# Refining a minibinder against a PSP1 C-terminal domain

The target was a PSP1 C-terminal domain-containing protein from Planctomycetota, and the sequence used may cover just one domain of it. The binder was a helical protein of 89 residues.

Target sequence: MTPEMYLVRYGTVPEVARCRSDSGEPYGRGTAVVVQTHRGLQCGTVLERVRPTGDETEFRILRVATEADRTALEQGRQRAEAEFSRWQERIAEWNLHLELIDVEWTLDGAKQILYVLTERGPESTQLALQAAAAGLGLIEVQPVSAEGVIPTRGGGCGSGGCGCGH

Starting binder: NKKEKFIRKLKRLKSKAKNPRFKKILTELIRELKKIPPEEEEDFLERFLEDLEEMEEEYEEEEDDYEKVFAMITFLRILSRLAKRILKR

The two are predicted to dock like this:
């Protein structure tokens, strides 16, 4: 039986990804779901069912978001808001020329995602390295633009048809 | 001054923008911000933030072309975060 595929909008600075579902349950447009992404667990909204492309994907719909999932999402939002100023202070102390746009915790609280507006990619890498050196846990730095998330995965440009440089 | 900080962030956003519509919106927004007297900055930004939230909701209700809607929702969300940060200081 072929897995169902859906477009899901996920994340605080939102992205859209093709997510597989192995459960056999249909998901309607607008359904709030928990998705396994390349960052961990994030909440998303189903946009539509789509035809499988044959490409492998790590992205999976795990379940319809429960009340516990919604509470965890809200708690993560509150933590991120409380921590925002401290991240801005660290960026300044480390002399990084980045604009922090937003902070997001994965749903399980295992990782922080820092959305940044930057002139250059190396400063995003420097922020991640400085955070790791300071023992601040699992941090992912995600560059963004007016159009949203800028693809930063190594070698990720090759199959998607985007022209990102290395 | 809050207005000038916001304009600086908008110019940075505009310099990286690829979408001509978003560049145009940012240009117009910067122009309008420059006209606001300093004593009206906070009221303007509060109303602007409310307008962004209403626009975002309106676009979420348009379900015909998710690619166009997604791009606009994302752009409005980023503007909202920038404006909100300026106001919270």
């Amino acid at each position: 039986m072929t897995p169902e595929m859906y477009l899901v909008r996920y994340g605080t600075v939102p992205e859209v990804a093709r997510c597989r579902s192995d459960s056999g349950e249909p998901y309607g447009r607008g359904t709030a779901v928990v998705v396994q992404t390349h960052r961990g667990l994030q909440c998303g909204t189903v946009l539509e069912r789509v035809r499988p492309t044959g490409d492998e994907t790590e992205f999976r719909i795990l379940r319809v978001a429960t009340e516990a999932d919604r509470t965890a999402l809200e708690q993560g939002r509150q933590r991120a808001e409380a921590e925002f100023s401290r991240w801005q202070e660290r960026i300044a102390e480390w002399n990084l020329h980045l604009e922090l746009i937003d902070v997001e915790w994965t749903l399980d609280g295992a990782k922080q995602i820092l959305y940044v507006l930057t002139e250059r990619g190396p400063e995003s890498t420097q922020l991640a390295l400085q955070a790791a050196a300071a023992g601040l846990g699992l941090i992912e730095v995600q560059p963004v633009s007016a159009e949203g998330v800028i693809p930063t995965r190594g070698g990720g440009c090759g199959s998607g048809g985007c022209g990102c440089g290395h | 001054n809050k207005k000038e900080k916001f304009i600086r962030k908008l110019k940075r956003l505009k310099s990286k923008a690829k979408n001509p519509r978003f560049k145009k919106i940012l240009t117009e927004l910067i122009r309008e911000l420059k006209k606001i007297p300093p004593e009206e900055e906070e009221d303007f930004l509060e109303r602007f933030l409310e307008d962004l939230e209403e626009m975002e909701e309106e676009y979420e209700e348009e379900e015909d072309d998710y690619e166009k809607v997604f791009a606009m929702i994302t752009f409005l969300r980023i503007l909202s975060r920038l404006a909100k940060r300026i106001l919270k200081r």

The site spanned several strands and loops of the target and the side of a helix. It mixed nonpolar residues, such as Val13, Pro14, Ile101, Leu117 and Ala146, with charged ones, such as Arg9, Arg29, Glu99 and Glu147. The binder faced it mainly with helices 1 and 4.

Every structure and effect described here was predicted, and none comes from measurement. Each variant was made from the best design so far, called the template, and compared with it.

## 1. Positions 73 and 82

Alanine in place of Ile73 and proline in place of Leu82, both in binder helix 4, were predicted to diminish binding greatly. In the starting design, Ile73 only grazed the target's Arg9, while Leu82 rested on its Ile101. The variant had no reliable docked model, so its contacts were unknown. Proline lacks the backbone NH that a helix needs for hydrogen bonding, which made it the likelier cause. The starting design remained the template.

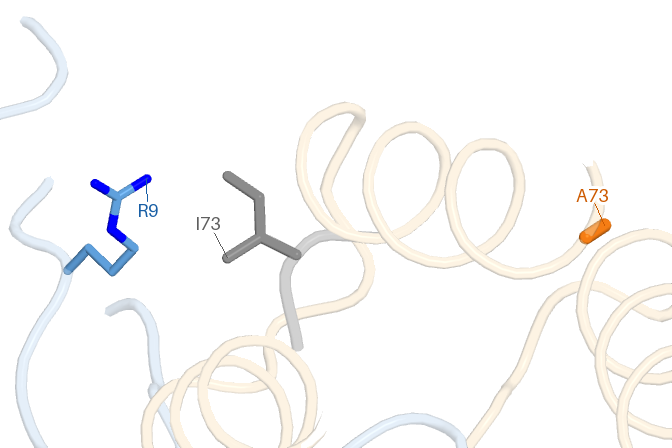
Alanine in place of Ile73 near target Arg9, overlaid on the template's pose, with the old side chain gray, the new one orange and target residues blue. These views use one predicted model apiece and draw its polar contacts as dashes; the text follows the consensus of the predictions, so the two can differ.

## 2. Positions 13 and 82

With lysine in place of Leu13 in helix 1 and methionine in place of Leu82, the variant ranked far lower. The binder's Leu13 had nestled against target Leu117, Ser145 and Ala146. No dependable complex emerged, but a charge would plausibly be costly in that mostly nonpolar spot. Methionine's share of the loss could not be separated, and neither swap was kept.

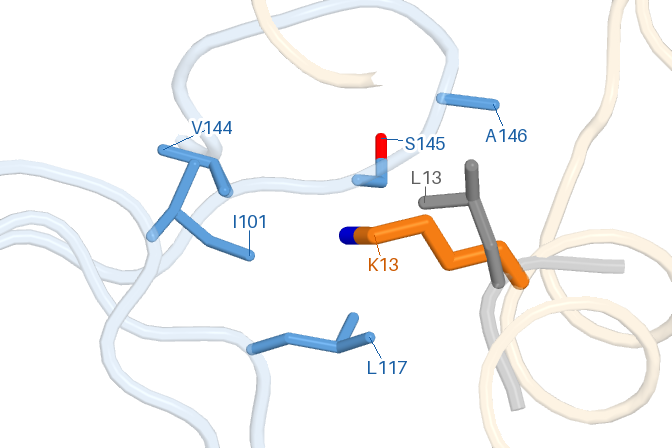
Lysine in place of Leu13, overlaid on the template's pose, near target Leu117, Ser145 and Ala146.

## 3. Positions 13, 18, 70 and 77

This variant had methionine in place of Leu13, arginine in place of loop residue Lys18, and, in helix 4, leucine in place of Phe70 and isoleucine in place of Arg77. Predicted binding fell steeply. In the template, Lys18's backbone hydrogen-bonded to target Glu147, Phe70 covered target Arg9, Pro14, Glu15 and Val16, and Arg77 hydrogen-bonded to the backbone of target Thr12. An isoleucine side chain cannot make that last bond, though without a trustworthy pose the cause stayed open. The template stood.

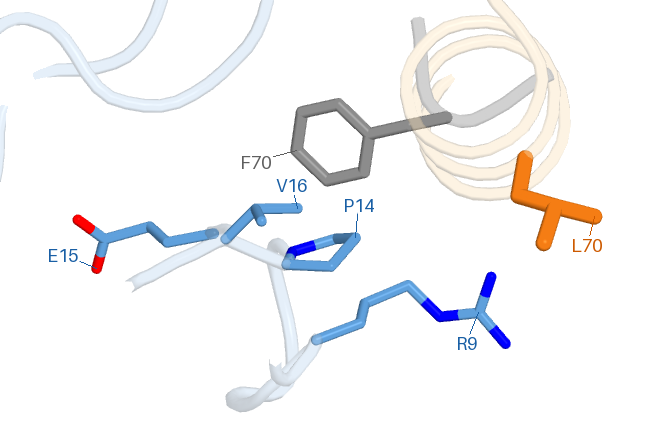
Leucine in place of Phe70, overlaid on the template's pose, beside target Arg9, Pro14, Glu15 and Val16.

## 4. Positions 12, 13, 66 and 70

Helix 1 received tyrosine in place of Arg12 and isoleucine in place of Leu13, while helix 4 received lysine in place of Tyr66 and tryptophan in place of Phe70. Predicted binding was reduced.

Tyr12 gave up arginine's salt bridge to target Glu99 but hydrogen-bonded to the backbone of target Thr118 and Glu119. Ile13 no longer touched target Ser145. Lys66 formed a salt bridge with target Glu48 but left Leu7 and Leu47, and Trp70 moved onto those two, away from the target's Pro14 region. The binder's Arg77 also lost its bond to target Thr12. The new contacts apparently did not repay the losses, and the variant was dropped.

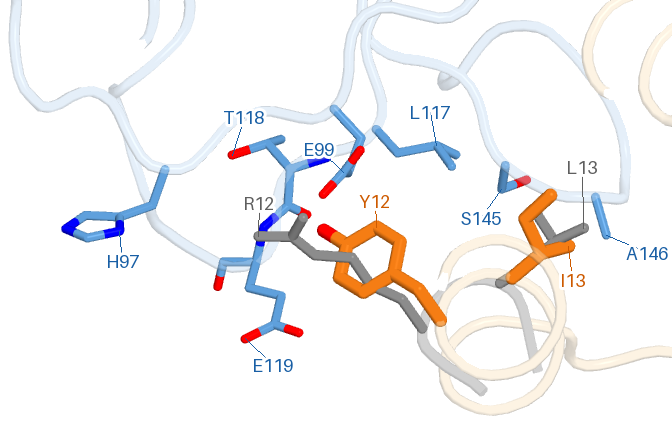
Tyrosine in place of Arg12 and isoleucine in place of Leu13, with target Glu99, Leu117, Thr118, Glu119 and Ala146.

## 5. Positions 12 and 78

Lysine in place of Arg12 and phenylalanine in place of Ile78, in helix 4, ranked much lower. Arg12 had paired with target Glu99 and leaned on Leu117, while Ile78 lay against target Val13. Lysine keeps the charge with less reach, and a rigid ring may have crowded the space isoleucine filled. Both ideas were conjecture, since the variant could not be placed reliably. It was discarded.

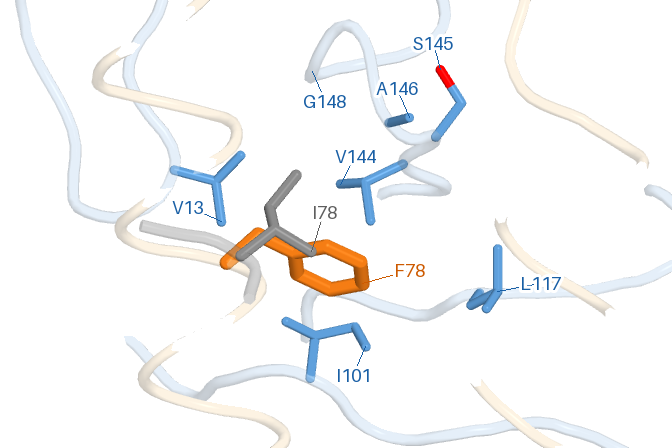
Phenylalanine in place of Ile78, overlaid on the template's pose, among target Val13, Ile101, Val144 and Ala146.

## 6. Positions 60 and 74

Lysine in place of Glu60 in helix 3, together with phenylalanine in place of Thr74 in helix 4, was predicted to boost binding. The small threonine had touched only target Pro14. Phe74 kept that contact and reached target Val13, Val144 and the loop from Ala146 to Val149, suggesting that it filled a largely nonpolar hollow. Lys60 lay along target Arg9, which glutamate had hardly touched, despite their like charges. The ring seemed the likelier source of the gain, although it was not tested alone. This variant became the template.

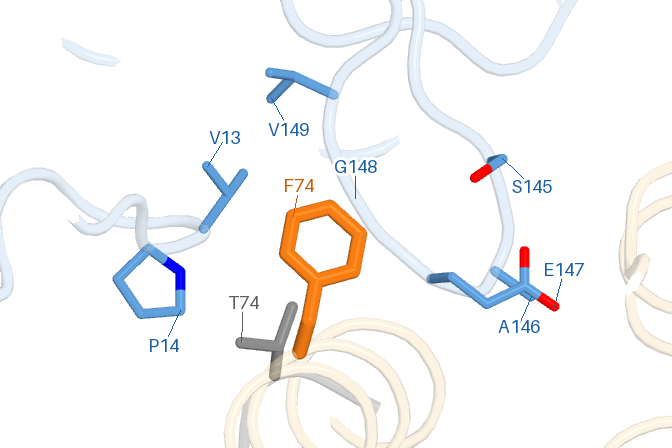
Phenylalanine in place of Thr74, with target Val13, Pro14 and the loop from Ser145 to Val149.

## 7. Positions 17 and 74

Predicted binding was sharply reduced by glutamine in place of Ala17, in the loop after helix 1, and glutamate in place of Phe74. Ala17 had only brushed target Ala146 and Glu147. The variant gave no credible pose, but glutamate would remove the ring's broad packing and put a negative charge among the target's valines, near its Glu147. The template was retained.

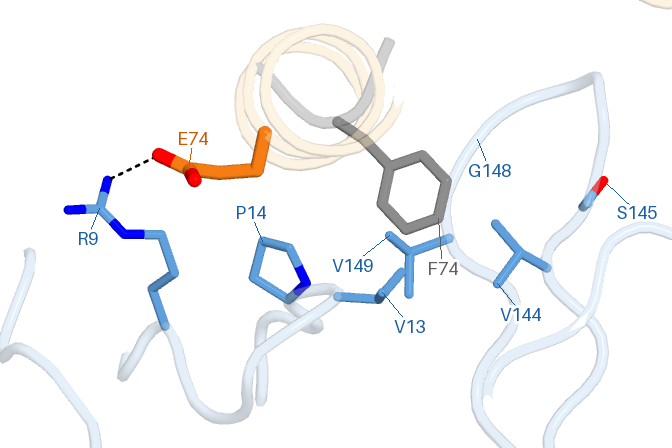
Glutamate in place of Phe74, with target Val13, Pro14, Val144, Gly148 and Val149.

## 8. Positions 74 and 77

A variant with leucine in place of both Phe74 and Arg77 ranked far below the template. Of the ring's target partners, Leu74 kept only Val144 and Gly148. Leu77 still touched target Val13 but lost Pro14 and the hydrogen bond to Thr12, and binder helix 1 shed contacts too. Nonpolar character alone was apparently insufficient: position 74 may need size, and position 77 a hydrogen-bond donor. Neither swap went forward.

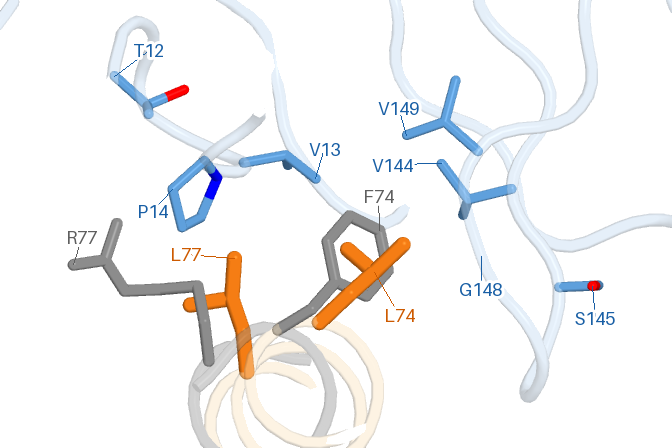
Leucine in place of Phe74 and Arg77, with target Thr12, Val13, Pro14, Val144 and Gly148.

## 9. Positions 13 and 82

Methionine in place of Leu13 and phenylalanine in place of Leu82 were predicted to diminish binding severely. The template's Leu13 sat on target Leu117 and Ala146, and its Leu82 on target Ile101. Both replacements were nonpolar, so shape may have been the problem, though no reliable complex was available to check. Both leucines stayed.

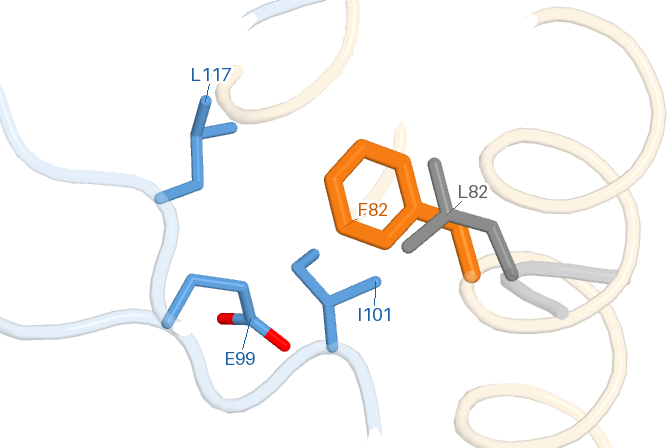
Phenylalanine in place of Leu82, overlaid on the template's pose, near target Glu99, Ile101 and Leu117.

## 10. Positions 70 and 77

With valine in place of Phe70 and lysine in place of Arg77, predicted binding was improved. Val70 kept target Pro14 and Val16 and exchanged Glu15 for Arg9, so this surface did not appear to need a ring. Lys77 preserved the bond to target Thr12 and added a salt bridge with Asp102. The binder's Ile78 also met target Ala146, while its Arg12 let go of target Glu99 and Leu117. Either swap could have driven the gain, and both entered the template.

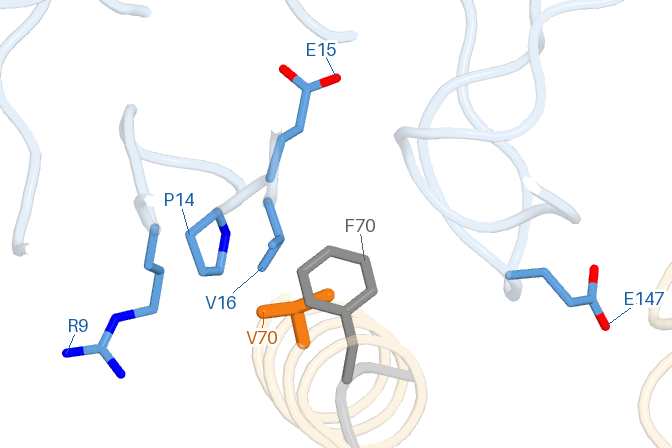
Valine in place of Phe70, with target Arg9, Pro14, Glu15 and Val16.

## 11. Positions 63 and 85

Arginine in place of Glu63, in the loop before helix 4, and asparagine in place of Arg85, late in that helix, ranked higher. Arg85 had formed a salt bridge with target Glu99, whereas the shorter, neutral Asn85 hydrogen-bonded to both Glu99 and Gln88. Arg63 lay against target Arg29, which Glu63 had by then only skimmed. That pairing of like charges offered no obvious explanation, and binder Lys77 lost its salt bridge, so the asparagine's bonds were the more plausible benefit. Both swaps were carried forward.

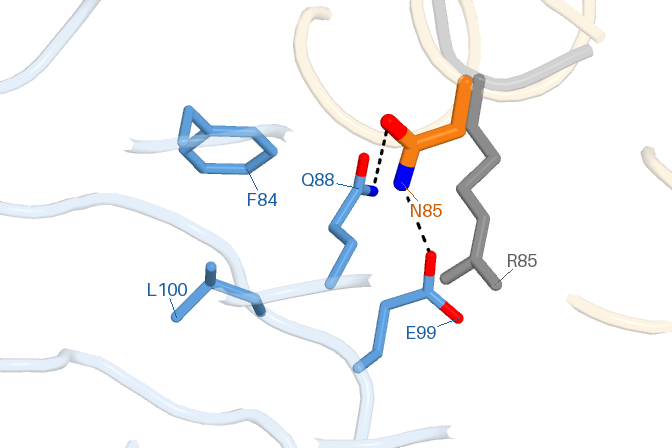
Asparagine in place of Arg85, with target Phe84, Gln88, Glu99 and Leu100.

## 12. Positions 9 and 13

In helix 1, arginine in place of Lys9 and phenylalanine in place of Leu13 brought a large drop in predicted binding. Each kept its predecessor's target partners: Glu99 for position 9, and Leu117 and Ala146 for position 13. The losses lay in binder helix 4, where Phe75 and Ile78 left target Ala146 and Leu82 left target Glu99. The bulkier ring may have wedged these neighbors away. The template did not change.

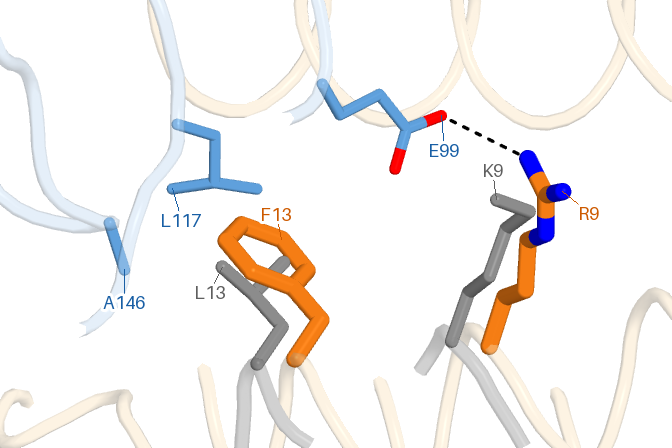
Phenylalanine in place of Leu13 and arginine in place of Lys9, with target Glu99, Leu117 and Ala146.

## 13. Positions 63 and 81

The variant carrying alanine in place of Arg63 and lysine in place of Arg81, in helix 4, ranked far lower. Ala63 scarcely reached target Arg29. Arg81 had lain against target Phe84 and Ile101 and hydrogen-bonded to the latter's backbone. Lys81 gained a salt bridge with target Asp102 but lost both Phe84 and that bond. Arginine's flat, hydrogen-bonding tip may have mattered more than charge alone, though the alanine could also have contributed. Both arginines were retained.

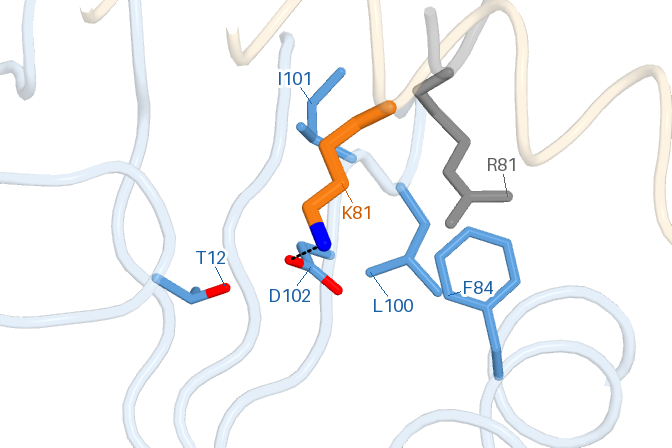
Lysine in place of Arg81, with target Phe84, Ile101 and Asp102.

## 14. Positions 17 and 82

Lysine in place of Ala17 and valine in place of Leu82 were predicted to weaken binding substantially. Lys17 gained packing and a hydrogen bond at the backbone of target Ala146, but the shorter Val82 almost lost touch with target Glu99. In binder helix 1, Lys9 and Arg12 lost their salt bridges, and Leu13 left target Leu117. The local gain seemed to come with a wider loosening, and the variant was set aside.

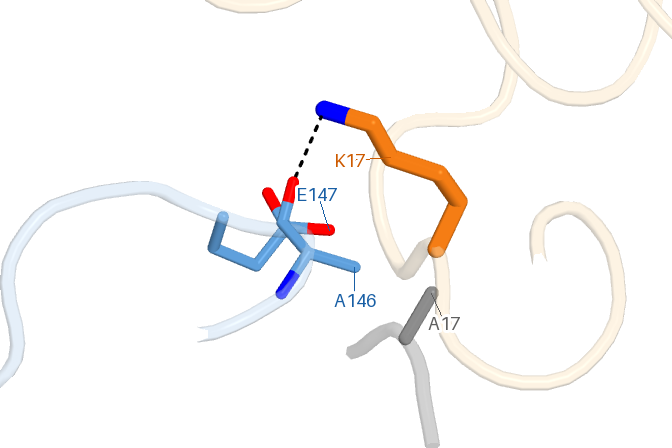
Lysine in place of Ala17, with target Ala146 and Glu147.

## 15. Positions 20, 57, 59 and 66

Lysine in place of Pro20 in helix 2, lysine in place of Glu57 and leucine in place of Tyr59 in helix 3, and proline in place of Tyr66 were together predicted to boost binding. Positions 20, 57 and 59 had no lasting contact with the target before or after. Pro66 kept target Leu7 but gave up Leu47, Glu48 and a hydrogen bond to Arg29.

Nearby, the binder's Glu67 met target Val16, its Val70 met target Glu15, and its Lys60 backbone bond moved from target Arg9 to Arg29. Proline is generally tolerated near the start of a helix, and here it may have let helix 4 settle differently. The contacts did not clearly explain the gain. All four swaps were kept.

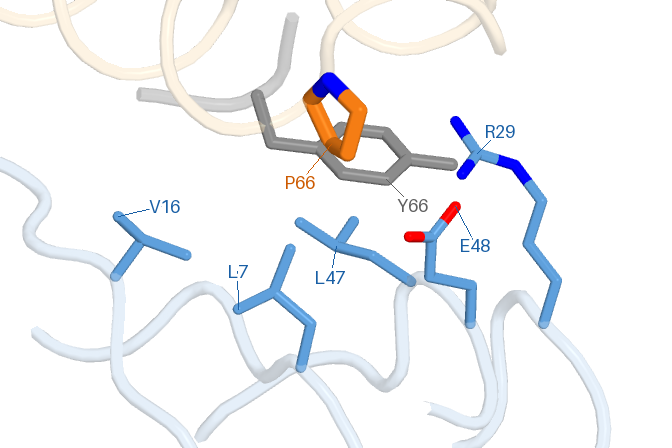
Proline in place of Tyr66, with target Leu7, Val16, Arg29, Leu47 and Glu48.

## The resulting design

Variant 15 was the best overall. It combined the swaps of variants 6, 10, 11 and 15, ranked far above the starting design, and had a confidently predicted interface.

Final binder: NKKEKFIRKLKRLKSKAKNKRFKKILTELIRELKKIPPEEEEDFLERFLEDLEEMEKELKEERDDPEKVVAMIFFLKILSRLAKNILKR

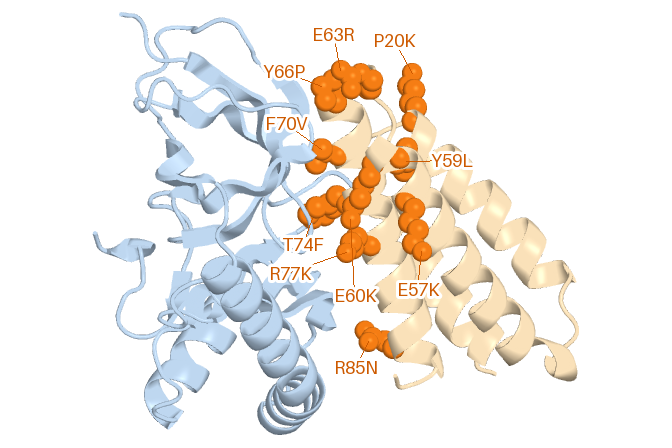
The final complex, with the target pale blue, the binder pale orange and side chains that differ from the start as orange spheres.

## What this target wants from a binder

The predictions favored a nonpolar center. Binder position 74 suited a large aromatic side chain against target Val13, Val144, Gly148 and Val149, while compact valine served at position 70. Leu13, Phe22, Phe75 and Ile78 of the binder gathered around target Ala146.

Around that center, the predictions favored polar groups that reached specific partners. Binder Lys77 and Arg81 bonded to the backbone of target Thr12 and Ile101, respectively, and binder Asn85 to target Gln88 and Glu99. The binder's Lys9 and Arg12 paired with target Glu99 and Glu119, and its backbone at positions 18 and 19 held target Glu147.

The predictions argued against replacing binder Leu13 or Leu82, lengthening Ala17, putting a smaller or charged residue at 74, making 77 nonpolar, or placing proline deep in helix 4. Because swaps always came in groups, these are tendencies and not isolated effects. A new salt bridge was no guarantee of better predicted binding, particularly when packing or backbone hydrogen bonds were lost with it.